Designing a minibinder against a bacterial TPM domain-containing protein

The target was a bacterial TPM domain-containing protein, or possibly one domain of it, with this sequence: MKLFLFFFSLGLLPFPLQAGENPRVRNLRDLPAFRVLVEHLTPDARQAGISEEAIESQVRANFRKFLPHISLEEREGPSIYIRIVLHKRKAEDLYYGMIGLSIDRPVMVLSSKGDFPTLSQVWERTAVFSGRDPLLGVFEILARLLNQLIEDLKAANPPPR

The site lay mostly on the target's strands. The starting binder had 82 residues: MKEELEEQKIVLELMIEDGKELLEKVEGEDKRKLERIIEMLKAMLVTVERMLNGDDPWSFGFDDEDFREKVESAIEFIEKLE

Predicted starting complex, target first:
Amino acid sequence: MKLFLFFFSLGLLPFPLQAGENPRVRNLRDLPAFRVLVEHLTPDARQAGISEEAIESQVRANFRKFLPHISLEEREGPSIYIRIVLHKRKAEDLYYGMIGLSIDRPVMVLSSKGDFPTLSQVWERTAVFSGRDPLLGVFEILARLLNQLIEDLKAANPPPR
Amino acid sequence: MKEELEEQKIVLELMIEDGKELLEKVEGEDKRKLERIIEMLKAMLVTVERMLNGDDPWSFGFDDEDFREKVESAIEFIEKLE
Repeated sequence: MKLFLFFFSLGLLPFPLQAGENPRVRNLRDLPAFRVLVEHLTPDARQAGISEEAIESQVRANFRKFLPHISLEEREGPSIYIRIVLHKRKAEDLYYGMIGLSIDRPVMVLSSKGDFPTLSQVWERTAVFSGRDPLLGVFEILARLLNQLIEDLKAANPPPR
Repeated sequence: MKEELEEQKIVLELMIEDGKELLEKVEGEDKRKLERIIEMLKAMLVTVERMLNGDDPWSFGFDDEDFREKVESAIEFIEKLE
């Protein structure tokens, strides 16, 4: 494995080795609830049997198992977005594409005329897929991405001392 | 990481193959855009192959977010053209 070192400008940027200072993790602090939204689901994904209902059920199952205190029944505020982009090759039962999982949250923009809220993407993971069984393969990837999100949510919200 | 890179290579190769086949069937602005997408995918494939060979992605400016956005956009365009 090649050692990869992130260096920001001298003295001005944090090194990636700062535990607990990872912006991707820190930006997930204090998120007790989410809206779950299938933001994009391509026609070939739908024809493969992938549905919004099945995706949302997977998200709820993973959170119920590992983060049961987090509500997924919100209608606004922080959102979990899922994107599934698949293409079926015309002449064969072979699919390829990508699966994306992301978090938007309200943040405050500092302004000289007064701070204002906006929505910002604060977390994202994607993976690509190719294979002949997209229903199985896509949901295996989604579960892996959800586990990564859940681990980062746990790291951002450690138990009290 | 190596497993994801190998999958990225496979997906890029499939997209390039499909794109080249479609070039024979499209004309006009769609053809010009497809040509640009295929060249973009070839450049991305070179990048993935370099990383598979152990090259440091930092040394040639690899950007994960940009890569993923380009893959999604290209897949959607290929699917649109059928």

Binder helix 1 ran along target R89, L94, Y96 and A127 to S130, while helix 3 covered target R83, V85, H87 and M98. None of these binders was made or assayed, so all structures and outcomes are predictions.

For the E7R variant, predicted binding was about the same as for the starting design. In helix 1, binder E7 had rested against target V128 and F129 and hydrogen-bonded to S130. Arginine gave up those contacts and sat near the positive target R144. The contacts did not explain why this was tolerated, and the replacement was not kept.

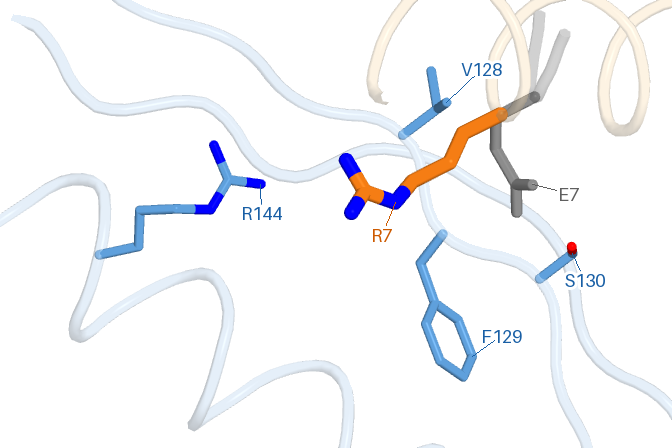
E7R near target V128, S130 and R144, with the old side chain gray, the new one orange and target residues blue. Throughout, dashed lines are the polar contacts of just the one model drawn; the description keeps to bonds found in a majority of the models.

E76D on the binder left predicted binding level with the starting design. The shorter acid in helix 3 kept its hydrogen bond to target H40 but stopped packing against it, a contact that binder E72 picked up. The exchange appeared to be even, and the starting design stayed.

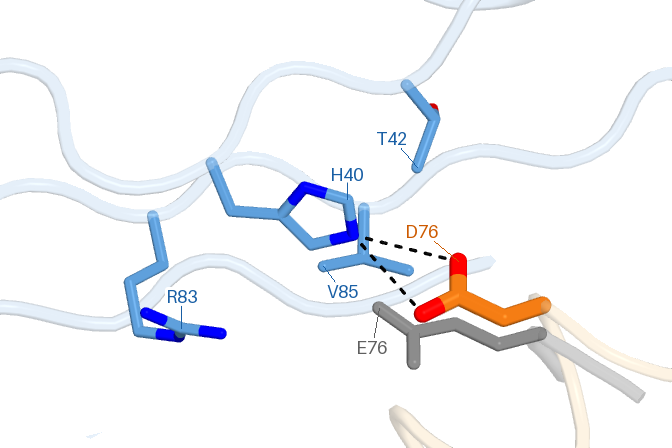
E76D beside target H40, T42, R83 and V85.

The E7L variant, also built from the starting design, was the weaker binder in the prediction. Leucine only grazed target V128 and could not hydrogen-bond to S130. Since arginine had lost the same bonds without penalty, the position may simply have suited a long polar side chain better than a hydrophobic one.

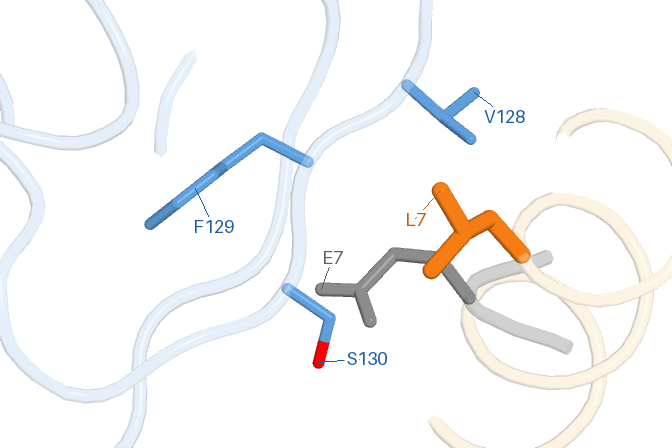
E7L with target V128, F129 and S130.

The I10H, L14K and E82Y variant was expected to bind far more weakly than the starting design. Binder L14 had nestled among target R89, L94 and Y96, while binder I10 and E82 had only brushed target S130 and K90, respectively. The variant could not be placed reliably, so its contacts were unknown. Repulsion between the new lysine and target R89 was one possible cause.

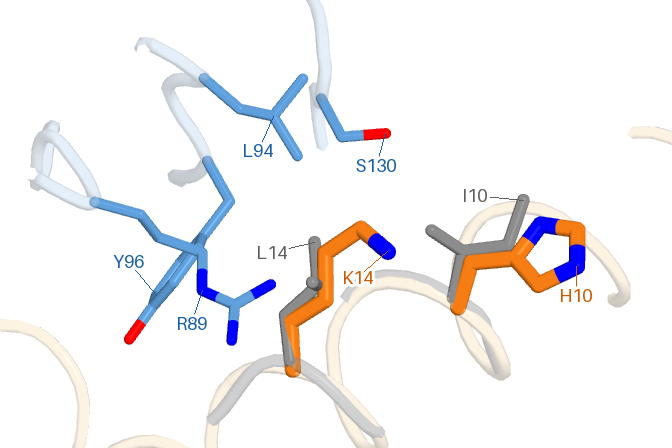
L14K and I10H with target R89, L94, Y96 and S130.

Bearing G19A, E65Q and R68A, the binder was predicted to bind more strongly, and it became the best design so far and the base for subsequent replacements. In helix 3, E65Q removed an acid near target E124 and added a hydrogen bond to target Q121. R68A gave up a salt bridge to target E124 but kept contact with T126, and binder V71 now reached target M98. Binder position 19 made no lasting target contact either way, though alanine generally stabilizes a helix better than glycine. Reduced repulsion, closer packing and a steadier helix could each have contributed, but none was isolated.

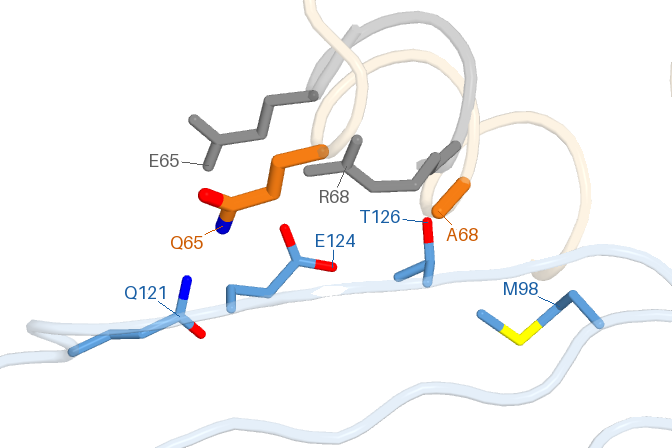
R68A and E65Q with target M98, Q121, E124 and T126.

For the V11I, I78L and E82Q variant, modelled binding was worse than for the best design so far. Binder I11 added contact with target G97, but L78 lost the packing on target H87 and only skimmed Y96. In the binder's terminal loop, Q82 lost a hydrogen bond to target H87 and loosened against K90. Binder Q8 also left target V128. Together, these losses probably outweighed the gain.

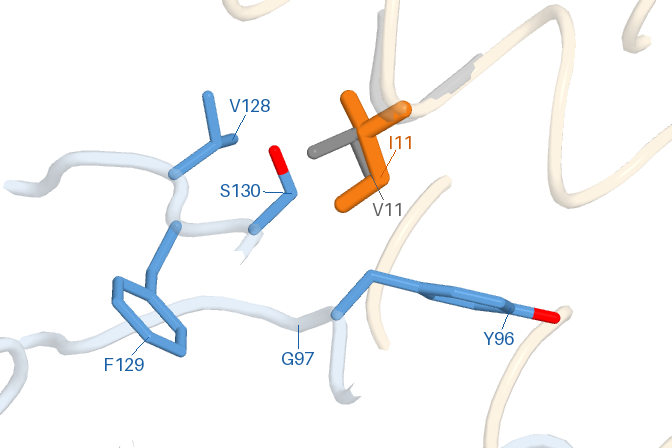
V11I with target Y96, G97 and V128.

D18A, I75L and E79K on the binder sent predicted binding far below that of the best design so far. Binder D18 had formed a salt bridge with target R89 and a hydrogen bond with Y96, and alanine could supply neither. Binder L75 extended its contacts to target H87 and M98, and K79 removed an acid near target D44. Losing the aspartate's bonds was a plausible cause, though that replacement was not tried alone.

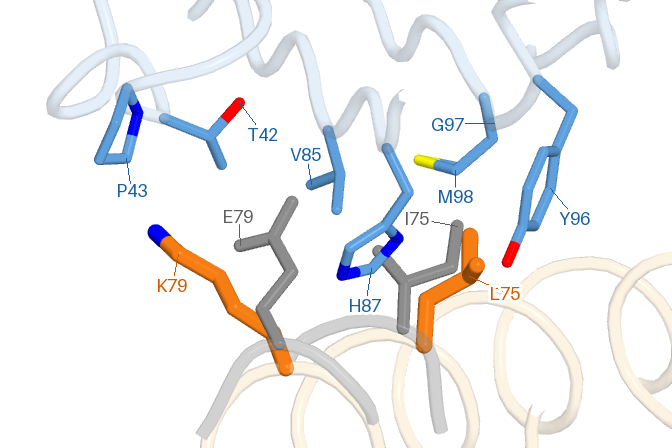
I75L and E79K with target V85, H87, Y96 and M98.

The D18E variant, built from the best design so far, was computed to be neither stronger nor weaker and was not kept. Glutamate retained the hydrogen bond to target Y96 and added one to H87, while binder E21 took over its salt bridge to target R89. This polar network seemed able to rearrange around a longer acid.

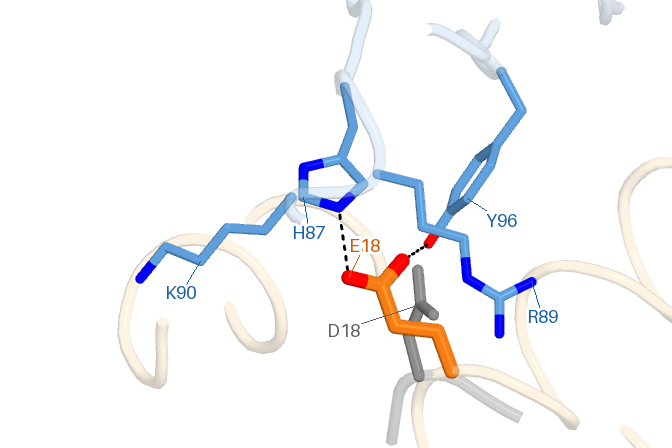
D18E among target H87, R89, K90 and Y96.

The L14R variant was expected to show far weaker binding than the best design so far. Arginine still lay against target R89, L94 and Y96 and hydrogen-bonded to S130, but it put a positive charge beside R89. Binder E7 also lost its packing on target F129 and a hydrogen bond to S130. Both the charge and the extra length probably fitted this largely hydrophobic patch poorly.

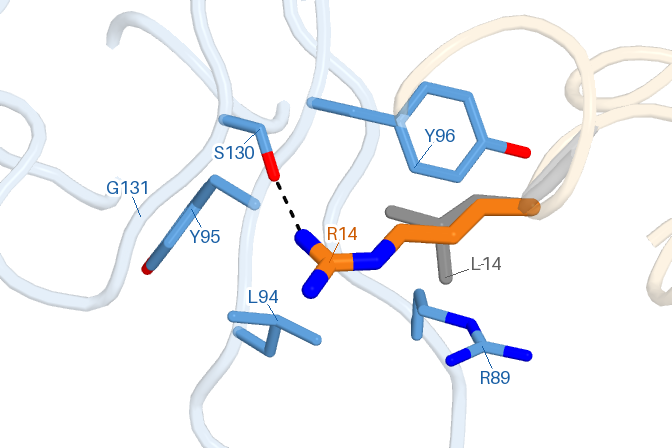
L14R with target R89, L94, Y96 and S130.

Bearing E72K, the binder had essentially unchanged predicted strength, and the replacement was dropped. Lysine swapped a salt bridge with target R83 for one with E39 and kept the packing on target V85 and M98. Binder E69 paired with target R83 instead. Having partners of both signs nearby may have made the charge reversal harmless.

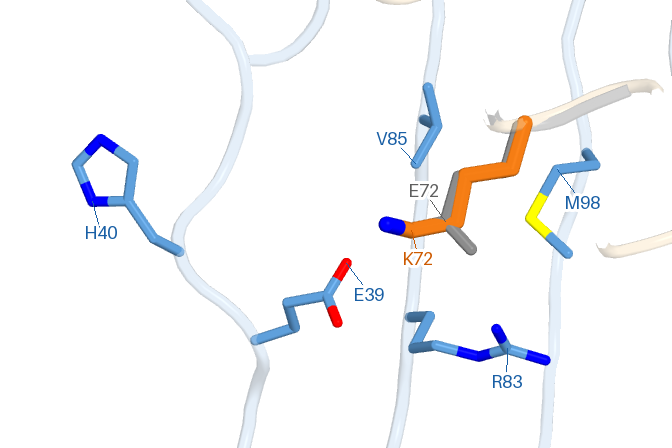
E72K with target E39, R83, V85 and M98.

For the V11I, L14Q and M15V variant, predicted binding was far worse than for the best design so far. Binder I11 again reached target G97, and V15 stayed on target Y96. Binder Q14 hydrogen-bonded to target S130 but lost L94, and binder E4 and E7 lost contacts along target A127 and V128. Helix 1 appeared less well seated, with no single replacement clearly responsible.

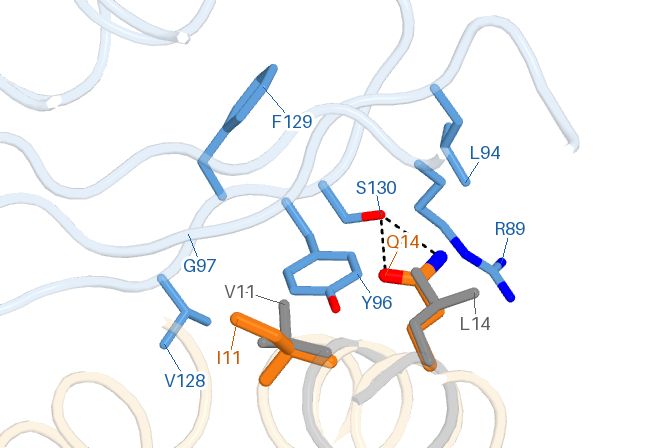
V11I and L14Q with target R89, L94, Y96 and V128.

E4Y on the binder lowered predicted binding relative to the best design so far. Near the start of helix 1, tyrosine still touched target A127 but lost the glutamate's hydrogen bond to the V128 backbone, and binder E7 slipped off target F129. The carboxylate had probably helped fasten the helix to this strand.

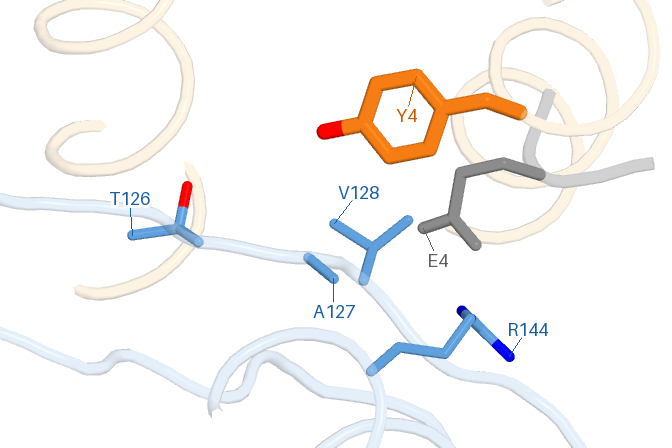
E4Y beside target T126, A127, V128 and R144.

The L14V, Q65Y and E72D variant, made from the best design so far, was by far the weaker binder in the model. Binder V14 kept the leucine's neighbors, and Y65 traded the hydrogen bond to target Q121 for contact with E124. Binder D72 held the salt bridge to target R83 but sat near the acidic E39, and both it and binder V71 lost target M98. The shorter side chains at 14 and 72 may have loosened the packing of both helices.

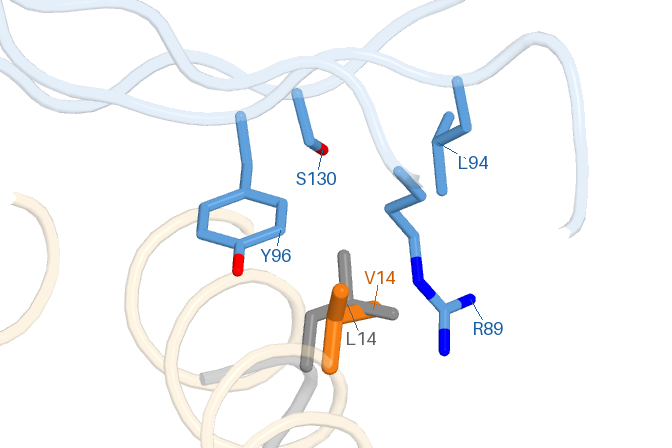
L14V with target R89, L94, Y96 and S130.

The M15W variant was expected to bind far more weakly than the best design so far. Tryptophan kept the methionine's contact with target Y96 and added G97, but binder I75 lost target Y96 and binder E7 lost target F129. The rigid, bulky ring probably crowded the place where both helices met the target tyrosine.

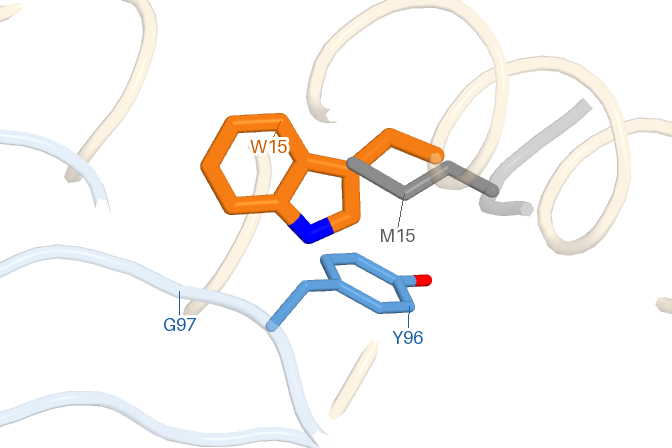
M15W next to target Y96 and G97.

Bearing E72Y, the binder was predicted to bind more strongly and became the best design so far. Tyrosine lay against target R83, V85 and M98 and hydrogen-bonded to the G100 backbone. Binder E69 took over the salt bridge to target R83, and binder A68 gained contact with target M98. Lysine had prompted the same salt bridge handover without benefit, so the gain likely came from the tyrosine's fit on this partly hydrophobic surface.

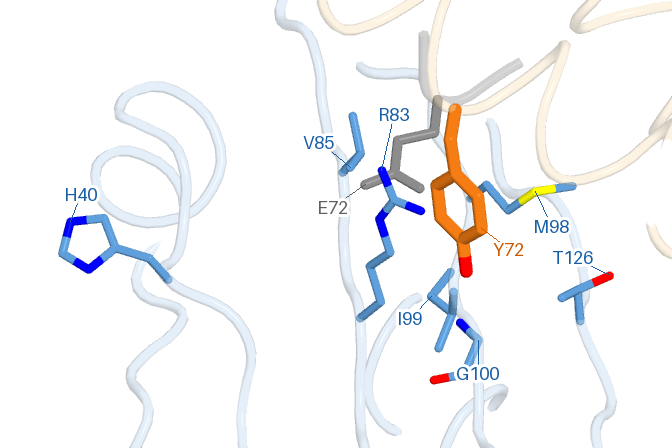
E72Y with target R83, V85, M98 and G100.

For the E76K variant of that new design, predicted binding was about the same, and the replacement was not kept. Lysine turned a repulsion with target E39 into a salt bridge but gave up the one with R83, while staying against V85. Binder Y72 moved its hydrogen bond from target G100 to E39. These changes appeared to cancel.

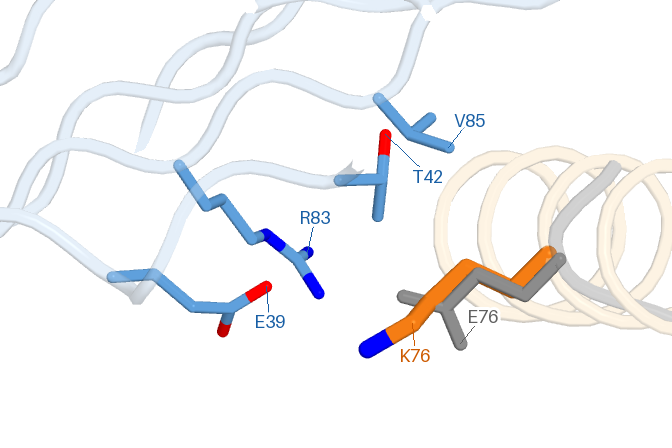
E76K with target E39, T42, R83 and V85.

The best design overall carried G19A, E65Q, R68A and E72Y. Its interface was modelled with confidence, and it was predicted to bind far better than the start: MKEELEEQKIVLELMIEDAKELLEKVEGEDKRKLERIIEMLKAMLVTVERMLNGDDPWSFGFDDQDFAEKVYSAIEFIEKLE

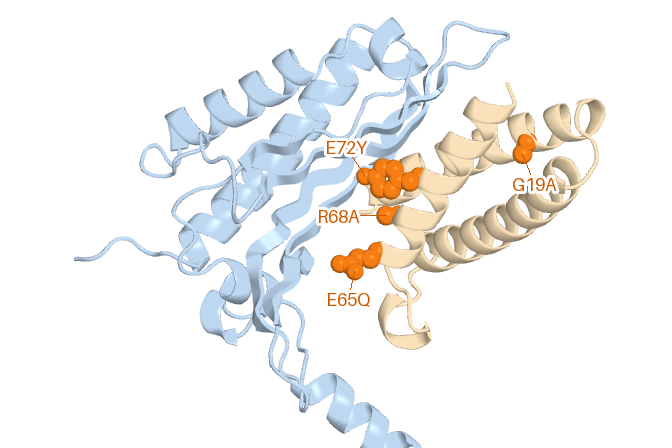
The final complex, with the target pale blue, the binder pale orange and side chains that differ from the start as orange spheres.

On binder helix 1, the predictions favored moderately sized hydrophobic residues around target Y96, namely V11, L14 and M15. Around these they favored glutamate at 4 for the target V128 backbone, a long polar side chain at 7, and probably an acid at 18 for target R89 and Y96. On helix 3 they favored tyrosine at 72, which joined binder A68, V71 and I75 in covering target V85 and M98. Binder A19, Q65 and A68 were supported only as a set, and position 76 accepted either charge. The predictions argued most clearly against a positive charge at 14, a bulky ring at 15, tyrosine at 4 and leucine at 7.